Engineer: How does a binder grip a surface where acidic side chains lie beside exposed hydrophobic ones? That is the problem at this site on an EfeO-type cupredoxin-like domain-containing protein from Pseudomonadota.

The target sequence is: MRWLLAAVLLAWSAAAAADMPTFTLTFKPDGTFEPARLEVPAGRFKIELINESNEPVEFESLPLRKEKVLGPGVKSFVVITISRPGEYPFFDDFHQQVRGTLVVKPE

The starting nanobody, numbered sequentially along its chain, is: QLQLVESGGGLVQAGGSLRLSCTASGSTYMWGWFRQGPGKEREFVAVIFVSFGSTYYVDSVKGRFTISRDNAKNTLYLQMNSLKSEDTAVYYCAAVADSDDGRMYWGKGTRVTVSS

Predicted structure:
Amino acid sequence: MRWLLAAVLLAWSAAAAADMPTFTLTFKPDGTFEPARLEVPAGRFKIELINESNEPVEFESLPLRKEKVLGPGVKSFVVITISRPGEYPFFDDFHQQVRGTLVVKPE
Amino acid sequence: QLQLVESGGGLVQAGGSLRLSCTASGSTYMWGWFRQGPGKEREFVAVIFVSFGSTYYVDSVKGRFTISRDNAKNTLYLQMNSLKSEDTAVYYCAAVADSDDGRMYWGKGTRVTVSS
């Protein structure tokens, strides 16, 4: 019984730690997204957001209904679930001409 | 749901001053002003981050506009000095609620017209 509980806990821990694909989107000091086209699989994933600039920035995607404001030098993230492949635009409300594309690929 | 109500817009001569106000229905983490001029996209103007009091301005208003808060009245201000015709816009109050660290809420806007 004690051995079985330990095995279950290890399996739980490994599954929880390993599952979510993670991608990085950086707001650069020159006011651009890196990468400007971010390729991700359909499903559930995490985008780590890194503000390398000295200004406030935002990740905003209207079709995904996601937005996140970041102060200067702040790191944050969003979690997205989307099953339909396609191209989903995003932009920064603080720098409206700065735009990017989330490219959702079939699983 | 955070509600934001702007006031203080109007007609002002170039070189003049105007003070905008925005009252919030709850606590804010980030609070600021955006504007949309005739035929233009909405643009950032000024923001204050509540925990450190840090302020940020678009370059075109630095030295002329000052953002500030009155905590007792839960009110944000934009003091606009040395106004120019290019400052003509609808000014929107925007905020991220203290309990919602990512979503931005918007007011209905207040119109500022700068005449020569």

Analyst: All structures and binding outcomes here are computed predictions, with no laboratory measurement behind them. Initially, the binder's Met30, Phe34 and Phe44 gather around target Phe94, its Phe49 and Tyr56 meet target Pro56, and its Val96 touches target Val69. Binder Glu41 and Arg42 form salt bridges with target Arg99 and Asp93, respectively.

Engineer: What does Met104Asp do in the binder?

Analyst: It makes binding far less likely, by the model. Met104 has a backbone hydrogen bond to target Glu67, whereas the aspartate design finds no reliable placement. Repulsion from nearby target carboxylates is a plausible cause.

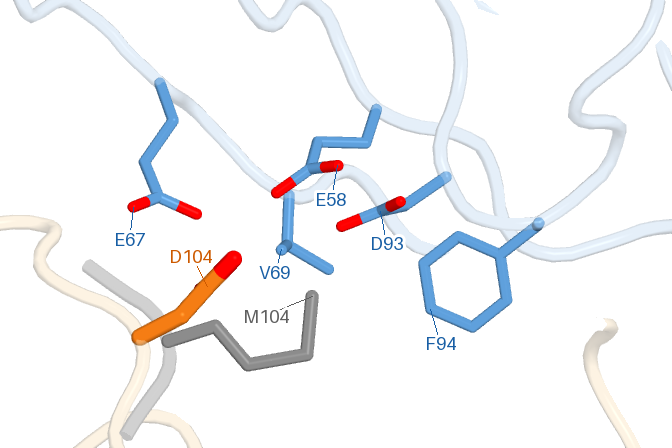
Met104Asp overlaid on the starting pose, with the old side chain gray, the new one orange, and target Glu58, Glu67 and Asp93 among the blue residues. In every panel, a dashed line is a polar contact in that particular model; some don't hold up in repeat predictions, and the text doesn't count them.

Engineer: And Met104Lys?

Analyst: The model rates this design far more likely to bind. Where methionine offers a backbone hydrogen bond, lysine forms salt bridges with target Glu58, Glu60, Glu67 and Asp93 and rests against Val69. Its long, positively charged side chain appears to suit this acidic cluster. Binder Tyr29, Met30 and Tyr56 also gain contacts with target Gly71, Val69 and Glu55, respectively. This becomes the parent, the design on which further substitutions are made.

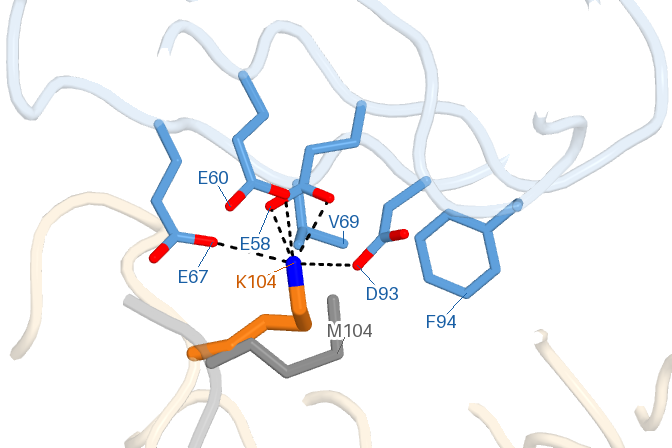
Met104Lys with target Glu58, Glu60, Glu67, Val69 and Asp93.

Engineer: What about Tyr29Trp together with Trp31Ile?

Analyst: The pair is more likely to bind, by the model, and both carry forward. Position 29 trades a hydrogen bond to the backbone of target Gly71 for packing against Val69, which binder Met30 stops touching. Position 31 has no consistent target contact before or after. The new indole contact may help, but neither substitution is tested alone.

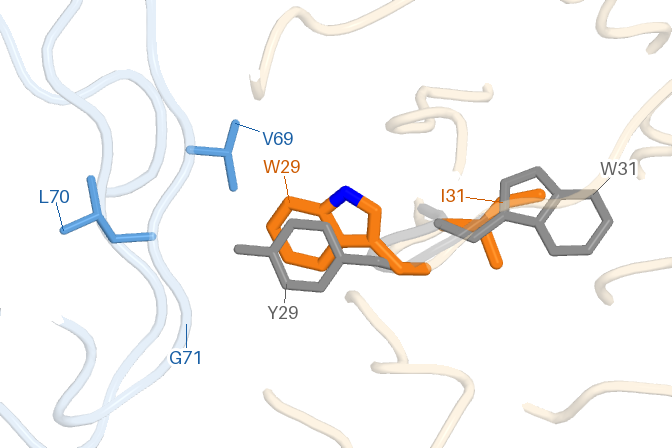
Tyr29Trp and Trp31Ile with target Val69, Leu70 and Gly71.

Engineer: How does Phe49Trp fare?

Analyst: Binding is predicted to be less likely. Phenylalanine lies against target Pro56, Gly71 and Pro72, while tryptophan keeps only the latter two. The larger ring may fit these loops less well.

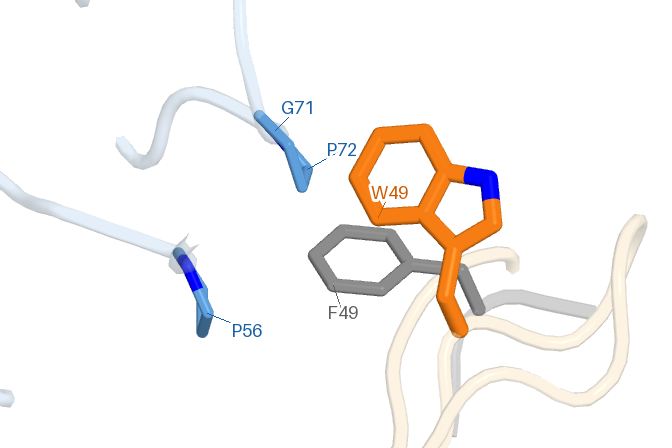
Phe49Trp with target Pro56, Gly71 and Pro72.

Engineer: What happens with Lys104Leu?

Analyst: By the model, it is less likely to bind than the parent. Leucine still touches target Val69 and makes a backbone hydrogen bond to Glu67, but lysine's salt bridges vanish. Binder Met30 regains target Val69, while binder Asp101 loses a backbone hydrogen bond to target Lys68. Hydrophobic contact apparently cannot replace the charge.

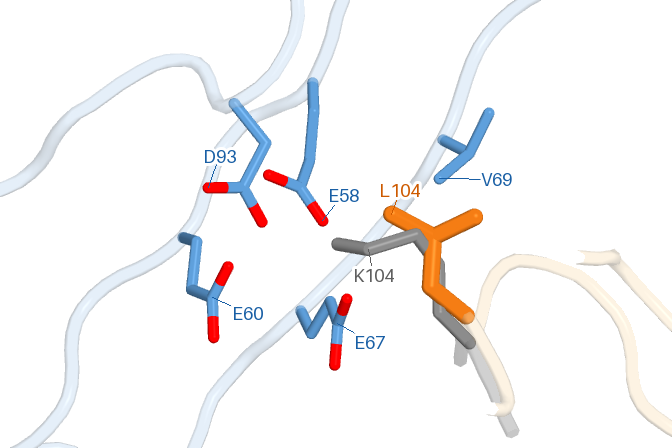
Lys104Leu with target Glu58, Glu60, Glu67, Val69 and Asp93.

Engineer: And Phe49Ile combined with Arg103Phe?

Analyst: Together they lower the predicted likelihood of binding. Ile49 keeps target Pro72 but releases Pro56 and Gly71. Position 103 exchanges packing against target Glu67 for a backbone hydrogen bond to it, and reaches Val69 and Phe94. Meanwhile, binder Phe34 loses target Phe94, and binder Tyr56 and Asp101 also lose contacts. The new ring may compete with Phe34, though this design cannot separate the two substitutions.

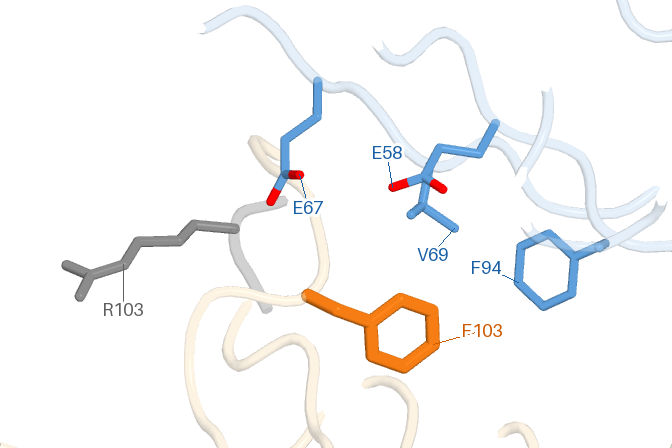
Arg103Phe with target Glu58, Glu67, Val69 and Phe94, the parent overlaid on the new pose.

Engineer: What does Val47Ile give?

Analyst: A design less likely to bind, according to the model. Valine only grazes target Pro56, whereas isoleucine sits against both Pro56 and Phe94. The added contact does not explain the decline.

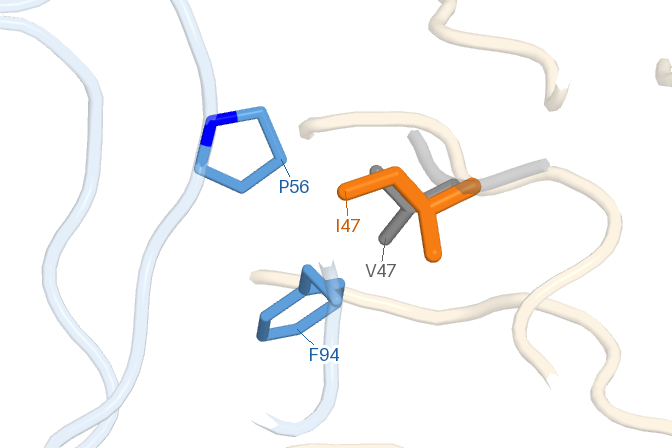
Val47Ile with target Pro56 and Phe94.

Engineer: How about Lys104Phe?

Analyst: Binding becomes far less likely in the prediction. The parent's salt bridges are no longer possible, and no dependable arrangement emerges. A rigid, uncharged ring is probably a poor partner for clustered carboxylates.

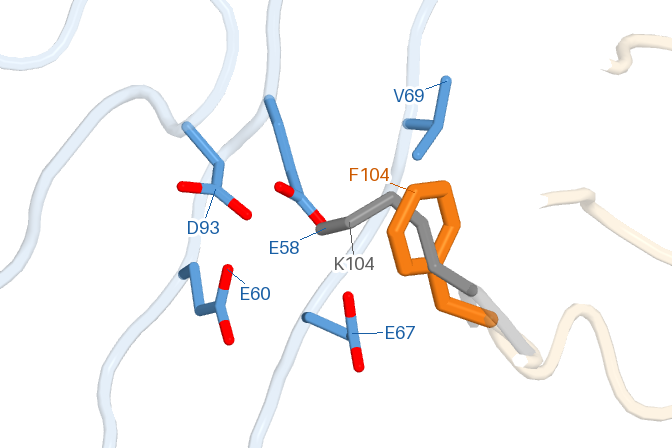
Lys104Phe overlaid on the parent's pose, with target Glu58, Glu60, Glu67 and Asp93.

Engineer: What if Phe49Ile is paired with Lys104Leu?

Analyst: The model finds that far less likely to bind. The nanobody shifts, neither new residue holds a steady target contact, and binder Tyr56 leaves target Pro72. The drop exceeds that of Lys104Leu alone, perhaps because trimming position 49 is costly once the salt bridges are gone.

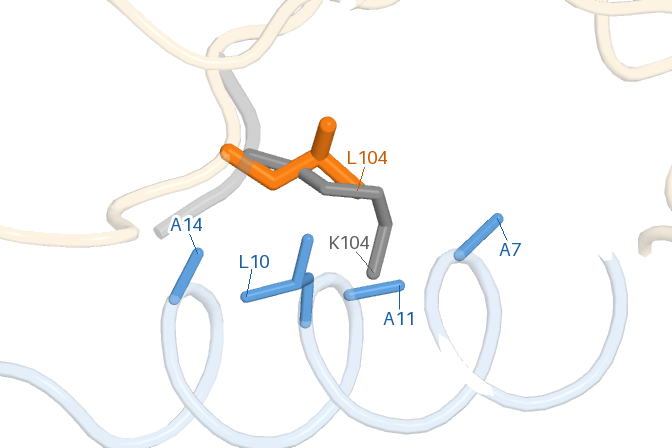
Lys104Leu with target Ala7, Leu10, Ala11 and Ala14, the parent overlaid on the new pose.

Engineer: What is the effect of Val96Met?

Analyst: The modelled likelihood of binding falls sharply. Both side chains touch target Val69, although binder Asp101 loses its backbone hydrogen bond to target Lys68. The longer methionine may disturb the binder loop that follows it.

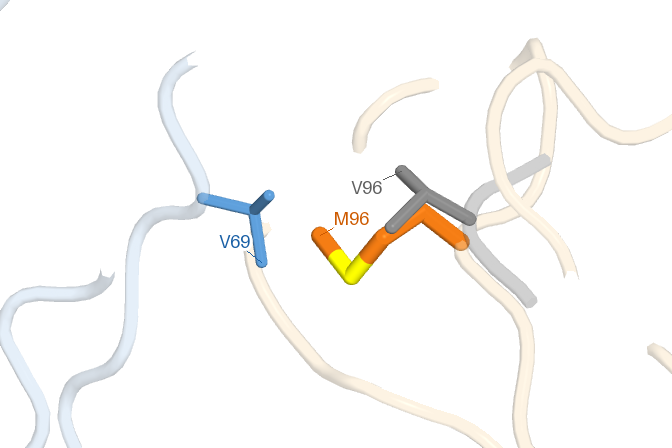
Val96Met with target Val69.

Engineer: And Val96Ile?

Analyst: This too is far less likely to bind, by the model. Contact with target Val69 persists, while binder Phe49 loses target Pro72. These contacts hardly explain so large a penalty for one extra carbon, but together with methionine the result suggests little spare room.

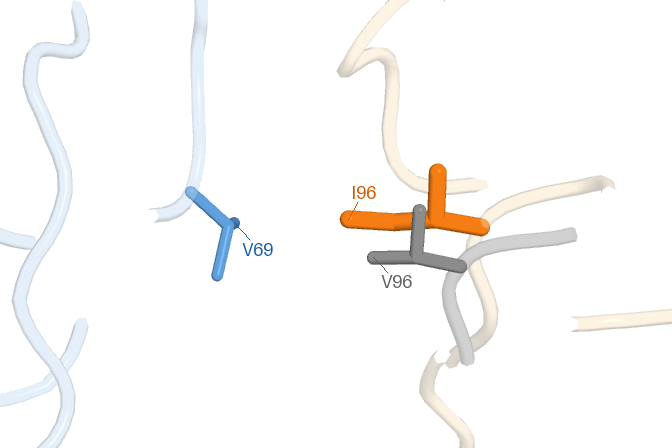
Val96Ile with target Val69.

Engineer: Where does Met30Trp leave the design?

Analyst: Much less likely to bind, the model says. Methionine leans on target Phe94, and with tryptophan the complex cannot be placed with confidence. A bulky indole may crowd a spot already shared with binder Phe34 and Phe44.

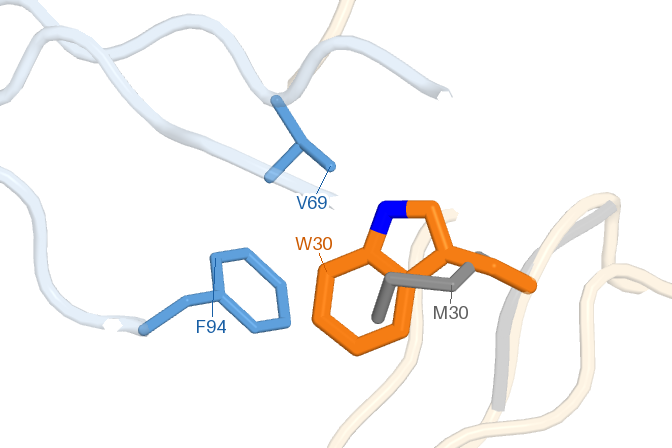
Met30Trp overlaid on the parent's pose, with target Val69 and Phe94.

Engineer: What about Gly102Trp?

Analyst: It is predicted to make binding far less likely. Glycine forms a backbone-to-backbone hydrogen bond with target Val69. Tryptophan bonds to the backbone of Lys68 instead and lies against Glu67 and Lys68. Binder Asp101 loses its own bond to Lys68, while binder Lys104 gains one to Glu67. The side chain seems to alter how the loop pairs with this target strand.

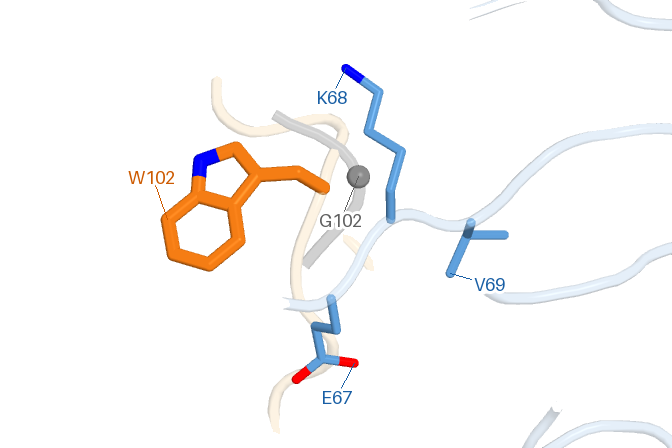
Gly102Trp with target Glu67, Lys68 and Val69.

Engineer: And Arg103Gly, next door?

Analyst: By the model, that design is far less likely to bind. Arginine rests against target Glu67, and glycine leaves the docking uncertain. Lost packing, lost positive charge and a floppier loop could all contribute.

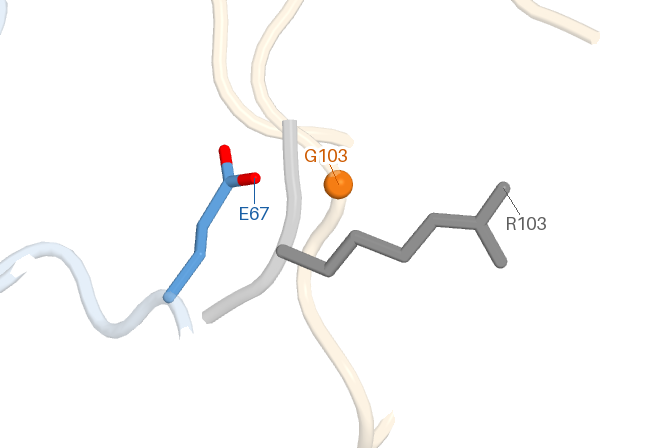
Arg103Gly with target Glu67.

Engineer: How does Lys104Tyr compare with the parent?

Analyst: Its predicted chance of binding is far lower, and it has no convincing bound position. Tyrosine's hydroxyl can donate a hydrogen bond, but presumably cannot stand in for lysine's salt bridges to the acidic cluster.

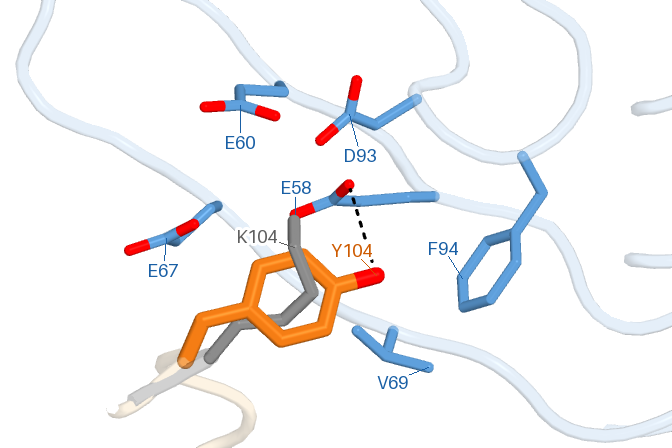
Lys104Tyr with target Glu58, Glu60, Glu67 and Asp93.

Engineer: What does Phe49Ile do by itself?

Analyst: It makes binding more likely, by the model, and this design becomes the parent. Isoleucine retains only target Pro72, which binder Tyr56 releases. However, binder Trp29 now reaches target Leu70 and Gly71, and binder Met30 reaches target Pro56. The smaller side chain may let its neighbors settle onto the vacated surface. Any such benefit depends on context, since the pairings with Arg103Phe and Lys104Leu both fall below the same earlier parent.

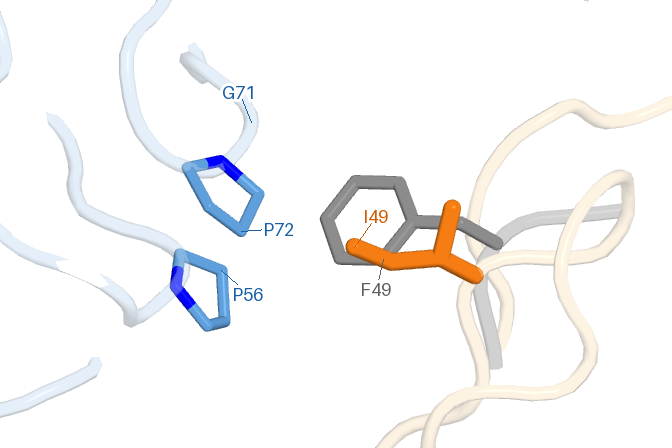
Phe49Ile with target Pro56, Gly71 and Pro72.

Engineer: What comes of Val47Glu?

Analyst: The model considers it far less likely to bind. In this parent, valine contacts target Phe94, whereas glutamate contacts Pro56. Placing a carboxylate among hydrophobic groups probably costs hydration without a compensating salt bridge.

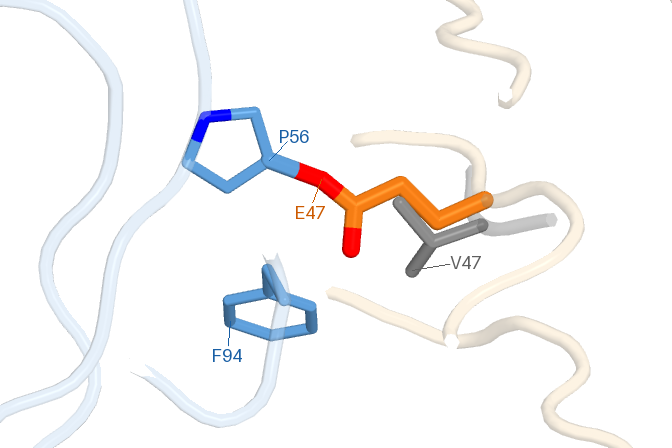
Val47Glu with target Pro56 and Phe94.

Engineer: And Val96Trp with Asp101Glu?

Analyst: Binding is far less likely in the model, which yields no trustworthy complex. In the parent, Val96 meets target Val69, and Asp101 only brushes target Glu67 and Lys68. Crowding at 96 would fit the other substitutions there, but a contribution from Glu101 cannot be excluded.

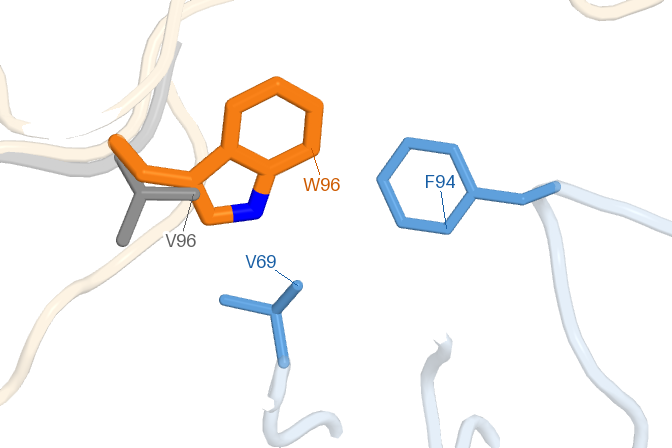
Val96Trp with target Val69 and Phe94.

Engineer: How does Lys104Phe behave with Ile49 present?

Analyst: It is again predicted to be far less likely to bind. Lysine supplies its salt bridges and a backbone hydrogen bond to target Glu67, while phenylalanine gives no reliable placement. The rearranged packing around Ile49 apparently does not relieve the need for that charge.

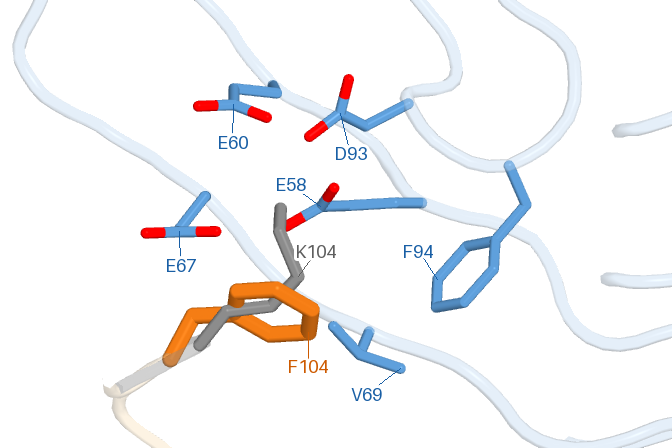
Lys104Phe overlaid on the parent's pose, with target Glu58, Glu60, Glu67 and Asp93.

Engineer: Which design ranks highest overall?

Analyst: The one carrying Tyr29Trp, Trp31Ile, Phe49Ile and Met104Lys. By the model, it is far more likely to bind than the start, and its interface is predicted with confidence.

Its sequence is: QLQLVESGGGLVQAGGSLRLSCTASGSTWMIGWFRQGPGKEREFVAVIIVSFGSTYYVDSVKGRFTISRDNAKNTLYLQMNSLKSEDTAVYYCAAVADSDDGRKYWGKGTRVTVSS

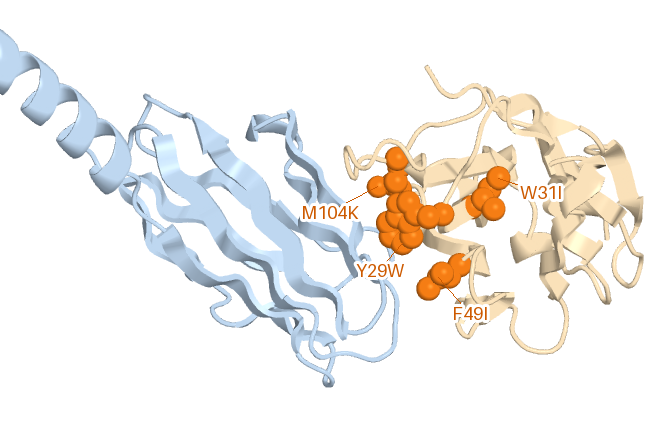
The whole final complex, with the target pale blue, the binder pale orange and the side chains that differ from the start as orange spheres.

Engineer: So what does this target want from a binder?

Analyst: Above all, the predictions favor lysine at binder position 104, facing target Glu58, Glu60, Glu67 and Asp93. Beside it, they favor Arg103 against target Glu67 and Gly102 for backbone pairing with target Val69.

They also favor hydrophobic side chains of closely matched size. Binder Met30, Phe34, Phe44 and Val47 surround target Phe94, binder Trp29 and Val96 cover target Val69, and binder Ile49 meets target Pro72. Binder Tyr56 adds packing, and Glu41 and Arg42 keep their salt bridges, though these three, like Phe34 and Phe44, are never varied.

The predictions disfavor acidic, aromatic or leucine side chains at 104, glycine at 103, glutamate at 47, and extra bulk at 30, 47, 49, 96 or 102. At 47 and 96, even the step from valine to isoleucine makes modelled binding less likely.